Client: The target is an MBL fold metallo-hydrolase from Bacteria.
Target sequence: MKVRILGCGTSSGVPRIGNDWGQCDPDNPRNLRSRASIMISLGGYRLIVDTSPDMRLQLLDAGIGEVDGVIWTHEHADHTHGLDDLRQIMHLRGSAVPAYARAHVLDILKWRFTYAFAGNAGYPASVDPIELADHQWIGPIEVSALEMPHGPIKASGLIFSDGAHKIGYATDFSRFTEEMVDFFQGVDLFVIDALRRYPHPTHPHLAMTLEGLAKVGQPRAIITHMDNTMDYDDLAGELPDGVEPGYDGLEVEL
Starting nanobody, the first parent sequence: EVQLVESGGGVVQPGGSLRLSCAASGSIFSLIVSAWYRQAPGKQRELVALIPSDGKIFSADSVKGRFTISRVNAKDTVYLQMNSLRPEDTALYYCYMVFLRGGTLRYYWGQGTLVTVSS

Co-folded model of the target and the binder:
Amino acid sequence: MKVRILGCGTSSGVPRIGNDWGQCDPDNPRNLRSRASIMISLGGYRLIVDTSPDMRLQLLDAGIGEVDGVIWTHEHADHTHGLDDLRQIMHLRGSAVPAYARAHVLDILKWRFTYAFAGNAGYPASVDPIELADHQWIGPIEVSALEMPHGPIKASGLIFSDGAHKIGYATDFSRFTEEMVDFFQGVDLFVIDALRRYPHPTHPHLAMTLEGLAKVGQPRAIITHMDNTMDYDDLAGELPDGVEPGYDGLEVEL
Amino acid sequence: EVQLVESGGGVVQPGGSLRLSCAASGSIFSLIVSAWYRQAPGKQRELVALIPSDGKIFSADSVKGRFTISRVNAKDTVYLQMNSLRPEDTALYYCYMVFLRGGTLRYYWGQGTLVTVSS
């Protein structure tokens, strides 16, 4: 089972519009971060987690045209607003793209993107909405979901399994709860949010993320959803053994 | 305790066929998922084919069109029909089953059955 980091940047990306690299070295290509998303692959079956506004370029960079399904973690724009490019994936498949989310997320997206779910003016629907269960198989991939606090809303934390290995994914959470500690126990690889080094009201800062990793047994981890204060080389030099910064295009196969 | 018993492995020439079977013994549980995995020498274990509870079969790209997973009606037995065998299909083949018991999922692996494809 393989994970690809499609994007590991915060909602505004790195650099921000206006060539704002912050503390990130603009000459290091690993600091160029599109909006947060991953791809999980098993035996040629491909799931994308979140349809970021950068999804088209992320898939072109991966050399991927066909995707078997999508999972949305929550309704925020940086995780959903690439949704319109699912139309091209629908054309390549010959059918609407299966898309999984909690019921309230699907309701919000159906309201915002009615044409994608119902079709419009002779255009077929590009999205087939399916309620995300707490536990199910999506194709050959075992998927477990837990709702995490994300300010006033919830975001889904995910575990992907092939029967031999588990990959955890947790982005957009305000606190690392005891339910999250129990849920993520025994993951072999944890792709996890750390926005910046100082506290944020709706995202973990680095210290919170590292404490969460310790509580789940110090798995191998990749940091994602980083803002422009999180220079790749600086962060790599300070992270504990087995924890590394993500970069766009990073792949790990287990 | 549930035990998975694989059979049907052996030595076959390139282009030949084999049928692997896996039976669960001692089970009084609902079978949710069945799969075949394989591990070649010096390689990681990889998915070959999977049949979930809804019956939507998945086959890995490396074996698509050549291997077919099937299940005999409610007998806790899964098969892998292997056609057009190639030397690169040589591996130890593992049965994998997931059962529901008392609201809890139980995960089982077989011991493996060896398939050798050579002249």

Consultant: Everything said here about structure or binding is inferred by computation, not observed in an experiment. Residues are numbered sequentially along each chain, not by an antibody scheme.

Client: Start with CDR1 of the binder. Tell me what I32V does to affinity for the target.

Consultant: It is predicted to leave it about unchanged, so the parent sequence keeps Ile32. Ile32 only grazes the target's Trp137, and Val32 does the same. The two side chains are both aliphatic and differ little in size, which probably explains the small effect. Elsewhere, the binder's Leu105 picks up a modelled contact with Trp137, with no clear benefit.

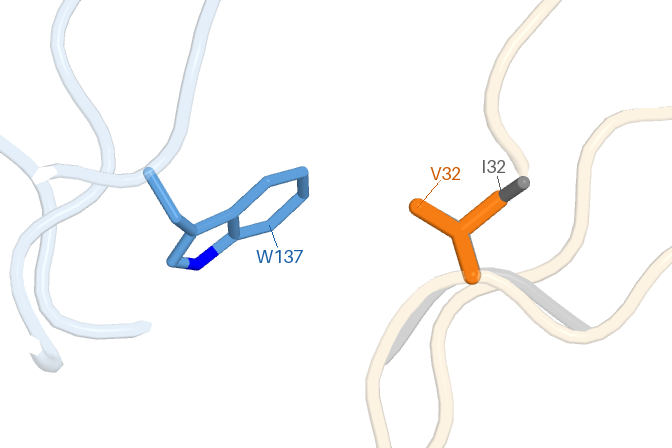
Close-up of I32V near target Trp137, with the old side chain in gray, the new one in orange and the target in blue. Only one of the repeated predictions is pictured each time, with dashes for its possible hydrogen bonds; a bond that most other predictions lack is treated as absent in the text.

Client: Now CDR3 of the binder. Gain, loss or no change from Y96M?

Consultant: A large loss, by prediction, so Tyr96 stays. In the parent sequence Tyr96 lies against Gly163, in a loop of the target. With Met96 the model doesn't settle on a reliable placement, so the new contacts can't be read. Met is nonpolar but lacks the flat aromatic ring, and that ring may be what suits this glycine surface.

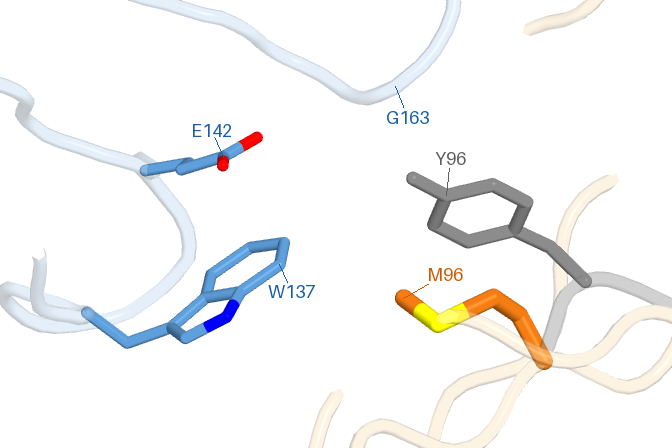
Close-up of Y96M, with target residues Trp137, Glu142 and Gly163.

Client: Is it true, as my colleague thinks, that the L50M variant, changed in CDR2, binds the target more poorly than the parent sequence?

Consultant: No, it is predicted to bind more strongly, and Met50 is carried forward. Both Leu50 and Met50 pack against Pro140, a loop residue of the target. Leu105 of the binder even loses its contact with His135, so the contact list doesn't account for the gain. One possibility is that Met, being unbranched and flexible, fits beside the proline more easily.

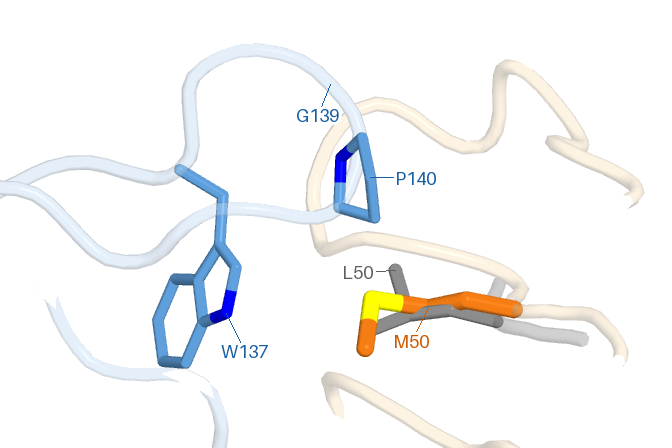
Close-up of L50M, with target residues Trp137, Gly139 and Pro140.

Client: Assume L105H is introduced in CDR3 of that new parent sequence. Is binding to the target predicted to drop?

Consultant: No, it's predicted to rise, and His105 joins Met50 in the parent sequence. Leu105 touches only Trp137, whereas His105 packs on both His135 and Trp137, neighbors on a target strand. A polar aromatic ring plausibly suits this pair better than a purely aliphatic side chain.

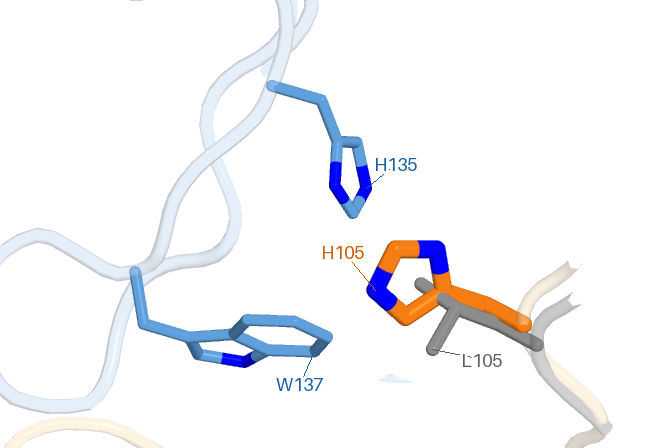
Close-up of L105H, with target residues His135 and Trp137.

Client: Next, a triple variant: V33I in CDR1, S53R in CDR2 and Y107S in CDR3. Tell me what V33I/S53R/Y107S does to affinity for the target.

Consultant: It is predicted to lower it greatly, and none of the three changes is kept. Beforehand, Val33 packs on Trp137, Ser53 sits at the edge of that same residue, and Tyr107 both packs on and hydrogen-bonds to Glu142. The variant has no trustworthy modelled pose. Ser107 is too small to replace all of Tyr107's packing, but the loss can't be assigned to any one change.

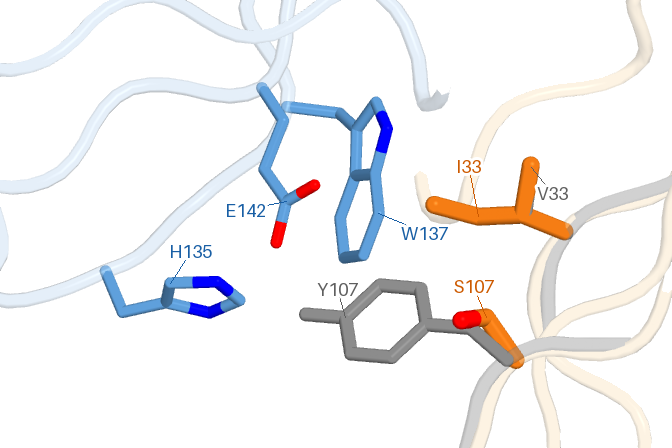
Close-up of Y107S and V33I, laid onto the earlier design's pose, with target residues His135, Trp137 and Glu142.

Client: Back to position 50 in CDR2, now with His105 present. Gain, loss or no change from M50L?

Consultant: Loss, and a large one by prediction; Met50 stays. Met50 packs on Pro140, while the contacts of Leu50 can't be modelled with confidence here. This agrees with the earlier preference for Met over Leu. Both are hydrophobic, so shape and flexibility seem likelier to matter than greasiness alone.

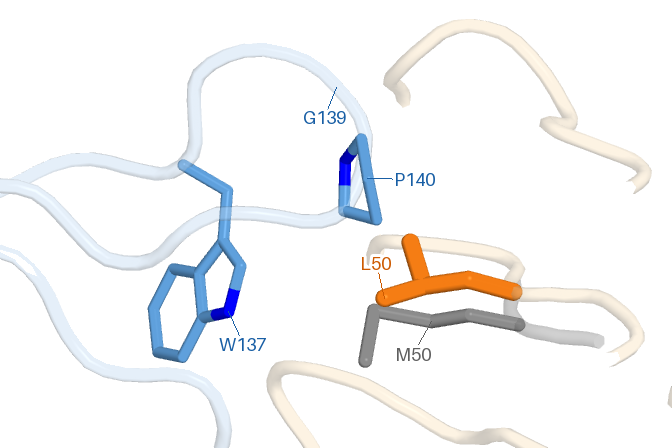
Close-up of M50L, with target residues Trp137, Gly139 and Pro140.

Client: Another triple: I32V in CDR1, with P52F and S53N in CDR2. Is it true, as my colleague thinks, that the I32V/P52F/S53N variant binds the target more poorly than the parent sequence?

Consultant: No, stronger binding is predicted, and all three changes are carried forward. Val32 keeps the packing of Ile32 on Trp137. Pro52 only brushes Trp137 and Gly139, whereas Phe52 packs firmly on Trp137. Ser53's faint touch on Trp137 gives way to an Asn53 without a lasting target contact. The new aromatic packing is a plausible source of the gain, but the changes come together and the credit can't be divided.

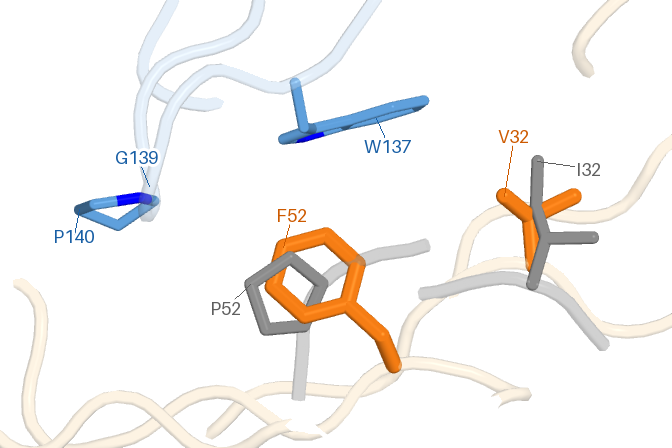
Close-up of P52F and I32V, with target residues Trp137, Gly139 and Pro140.

Client: Assume F52Y is introduced at that CDR2 position. Is binding to the target predicted to drop?

Consultant: Yes, it's predicted to drop, so Phe52 remains. Tyr52 still packs on Trp137 and adds a side-chain hydrogen bond to the backbone of Gly139. On contacts alone it looks richer, so they don't explain the result. Perhaps the added polar hydroxyl costs more than its bond returns.

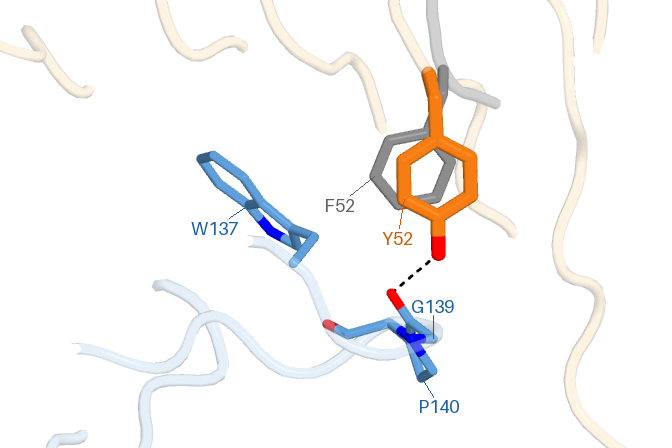
Close-up of F52Y, with target residues Trp137, Gly139 and Pro140.

Client: In CDR1, tell me what V32W does to affinity for the target.

Consultant: It is predicted to lower it sharply, and Val32 is retained. Val32 packs on Trp137; the modelled position of Trp32 is too uncertain to show what replaces that contact. Trp is far bulkier than Val or Ile, the two residues tolerated here, so crowding is a reasonable suspicion.

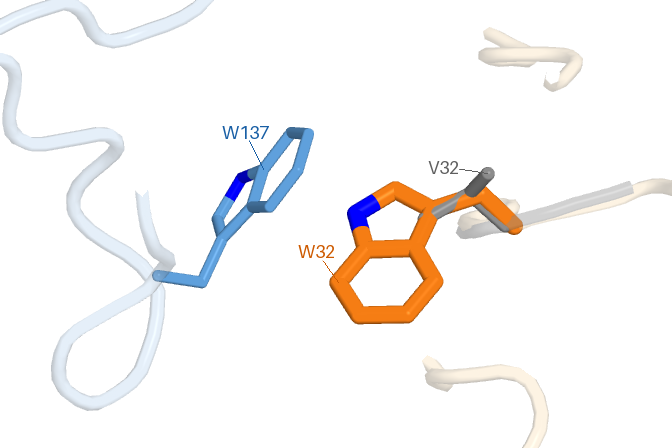
Close-up of V32W, laid onto the earlier design's pose, with target residue Trp137.

Client: Position 52 in CDR2 again. Gain, loss or no change from F52K?

Consultant: Loss, by prediction; Phe52 stays. Lys52 hydrogen-bonds to the backbones of Trp137 and Gly139 and packs on Gly139, but the packing of Phe52 on Trp137 is gone. As with Tyr52, extra hydrogen bonds don't bring a better result. A charged, non-aromatic chain probably makes a poorer partner for the tryptophan.

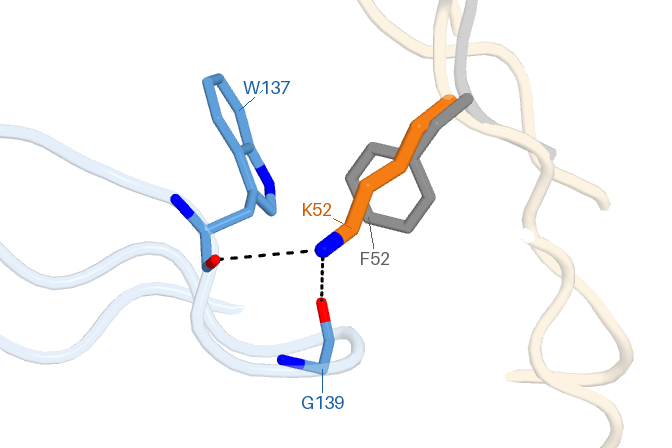
Close-up of F52K, with target residues Trp137 and Gly139.

Client: Is it true, as my colleague thinks, that the V33A variant, altered in CDR1, binds the target more poorly than the parent sequence?

Consultant: Yes, your colleague's view matches the prediction, and Val33 is kept. Val33 packs on Trp137, while Ala33 holds no steady contact with the target. The smaller side chain likely leaves too little hydrophobic surface to reach the tryptophan.

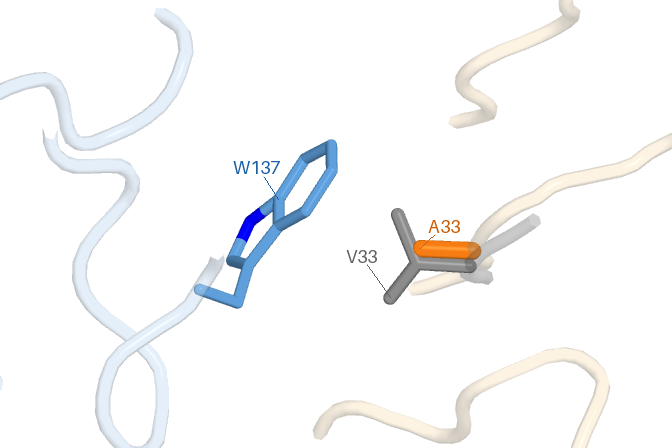
Close-up of V33A, with target residue Trp137.

Client: Assume F58W is introduced in CDR2. Is binding to the target predicted to drop?

Consultant: Yes, and by a wide margin in the prediction, so Phe58 stays. Phe58 packs on Gly43, Tyr45 and Pro140 of the target. No dependable pose emerges for Trp58. It is also aromatic, so its greater size may be the problem.

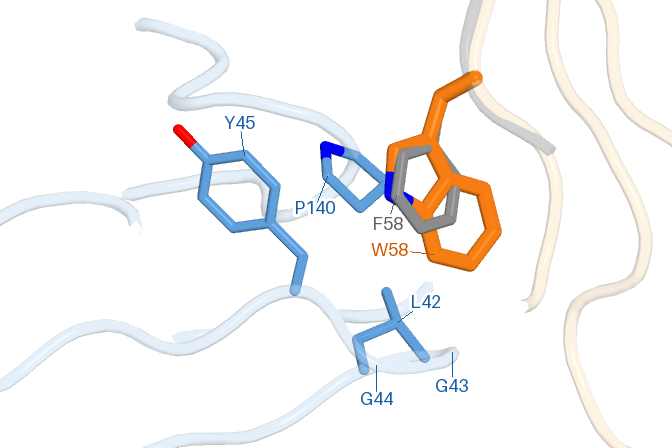
Close-up of F58W, laid onto the earlier design's pose, with target residues Leu42, Gly43, Gly44, Tyr45 and Pro140.

Client: Now F58I in CDR2 together with Y96N and H105Y in CDR3. Tell me what F58I/Y96N/H105Y does to affinity for the target.

Consultant: It is predicted to lower it severely; all three parent residues remain. Phe58 covers Gly43, Tyr45 and Pro140, Tyr96 rests on Gly163, and His105 packs on His135 and Trp137. The variant's own contacts are unresolved. Two aromatic side chains are lost at once, which may well hurt, but the result doesn't show how much each change contributes, including H105Y.

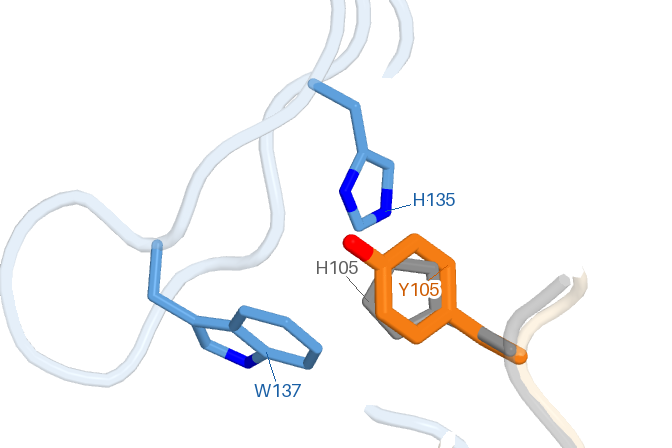
Close-up of H105Y, laid onto the earlier design's pose, with target residues His135 and Trp137.

Client: Staying in CDR3, gain, loss or no change from Y107H?

Consultant: Essentially no change is predicted, and the parent sequence keeps Tyr107. Tyr107 and His107 each pack on Glu142 and hydrogen-bond to it. Both are aromatic and polar, so either can plausibly fill the same role beside this acidic strand residue.

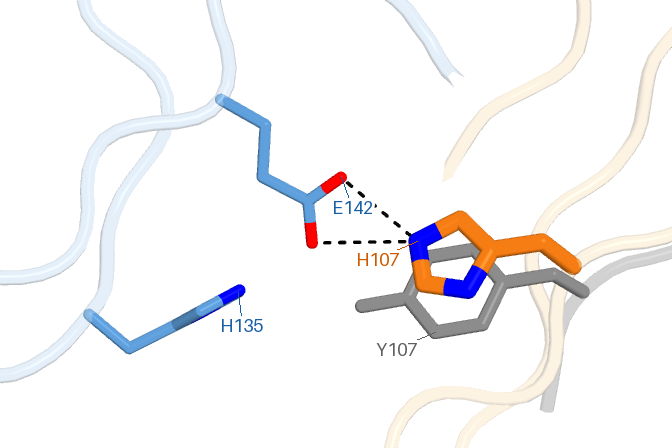
Close-up of Y107H, with target residues His135 and Glu142.

Client: Is it true, as my colleague thinks, that the M50I variant, changed in CDR2, binds the target more poorly than the parent sequence?

Consultant: Yes, much more poorly according to the prediction, and Met50 stays. Met50 packs on Pro140, but Ile50 can't be placed reliably. Ile, like Leu, is hydrophobic but branched, which fits the idea that an unbranched, flexible chain is favored here.

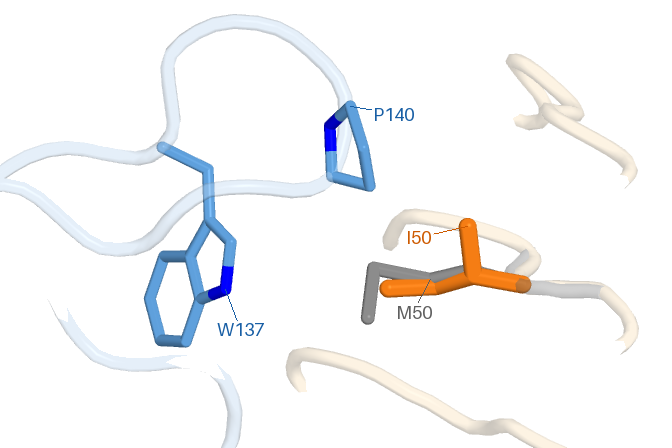
Close-up of M50I, laid onto the earlier design's pose, with target residues Trp137 and Pro140.

Client: Assume F58N is introduced in CDR2. Is binding to the target predicted to drop?

Consultant: Yes, a steep drop is predicted, and Phe58 is kept. Its packing on Gly43, Tyr45 and Pro140 has no confidently modelled replacement. Asn is smaller and polar, so it probably can't supply the same hydrophobic cover.

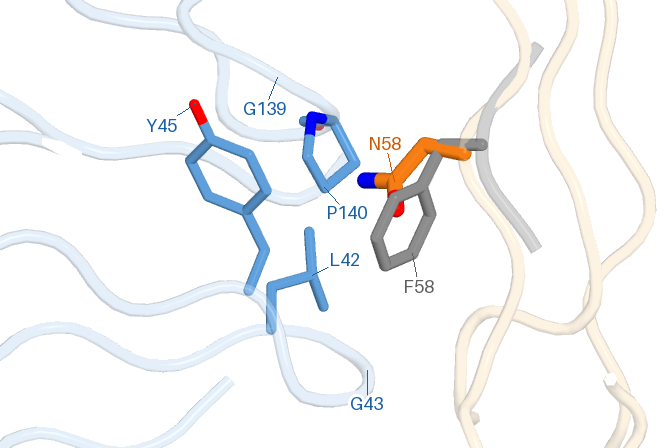
Close-up of F58N, laid onto the earlier design's pose, with target residues Leu42, Gly43, Tyr45, Gly139 and Pro140.

Client: Which sequence is best overall, then?

Consultant: The I32V/P52F/S53N variant, which also carries L50M and L105H. It is predicted to bind far better than the starting nanobody.
Final sequence: EVQLVESGGGVVQPGGSLRLSCAASGSIFSLVVSAWYRQAPGKQRELVAMIFNDGKIFSADSVKGRFTISRVNAKDTVYLQMNSLRPEDTALYYCYMVFLRGGTHRYYWGQGTLVTVSS

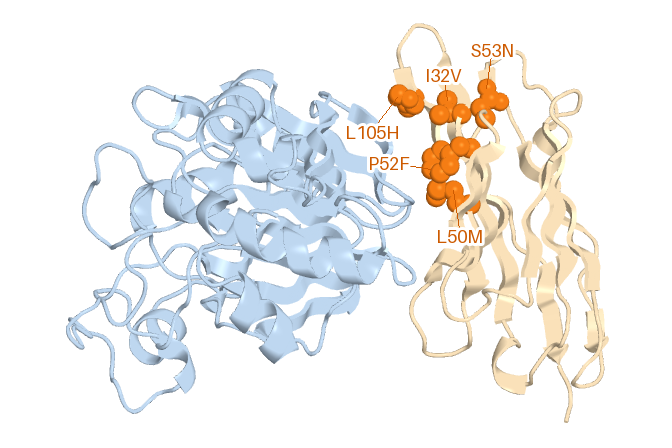
The whole final complex, with the target in pale blue, the binder in pale orange and the side chains that differ from the start as orange spheres.

Client: What does this target want from a binder?

Consultant: The predictions favor hydrophobic and aromatic cover centered on the target's Trp137 and Pro140. Around Trp137, keep position 32 a modest aliphatic, Val or Ile, and avoid Trp. Keep Val33, since Ala loses the contact; Ile there is tested only in a failed combination. Phe is favored at 52 over Tyr or Lys, though its advantage over Pro comes from a joint change. His105 beats Leu by also reaching His135, while Tyr there remains unresolved.

Beside Pro140, Met50 is favored over both Leu and Ile. Phe58 spans Gly43, Tyr45 and Pro140, and neither Trp nor Asn replaces it. At the edges, Tyr96 suits Gly163 and Met does not, while position 107 wants a polar aromatic, Tyr or His, for Glu142.

The framework also contributes modelled contacts: Tyr37 bonds to the backbone of Asp162, Leu47 packs on Leu42 and Pro140, and Asp61 pairs backbone to backbone with Gly43. None of these is varied here, so keeping them is caution rather than a tested lesson. The broader warning is that added hydrogen bonds at position 52 don't make up for losing Phe, so counting contacts is no substitute for suitable chemistry.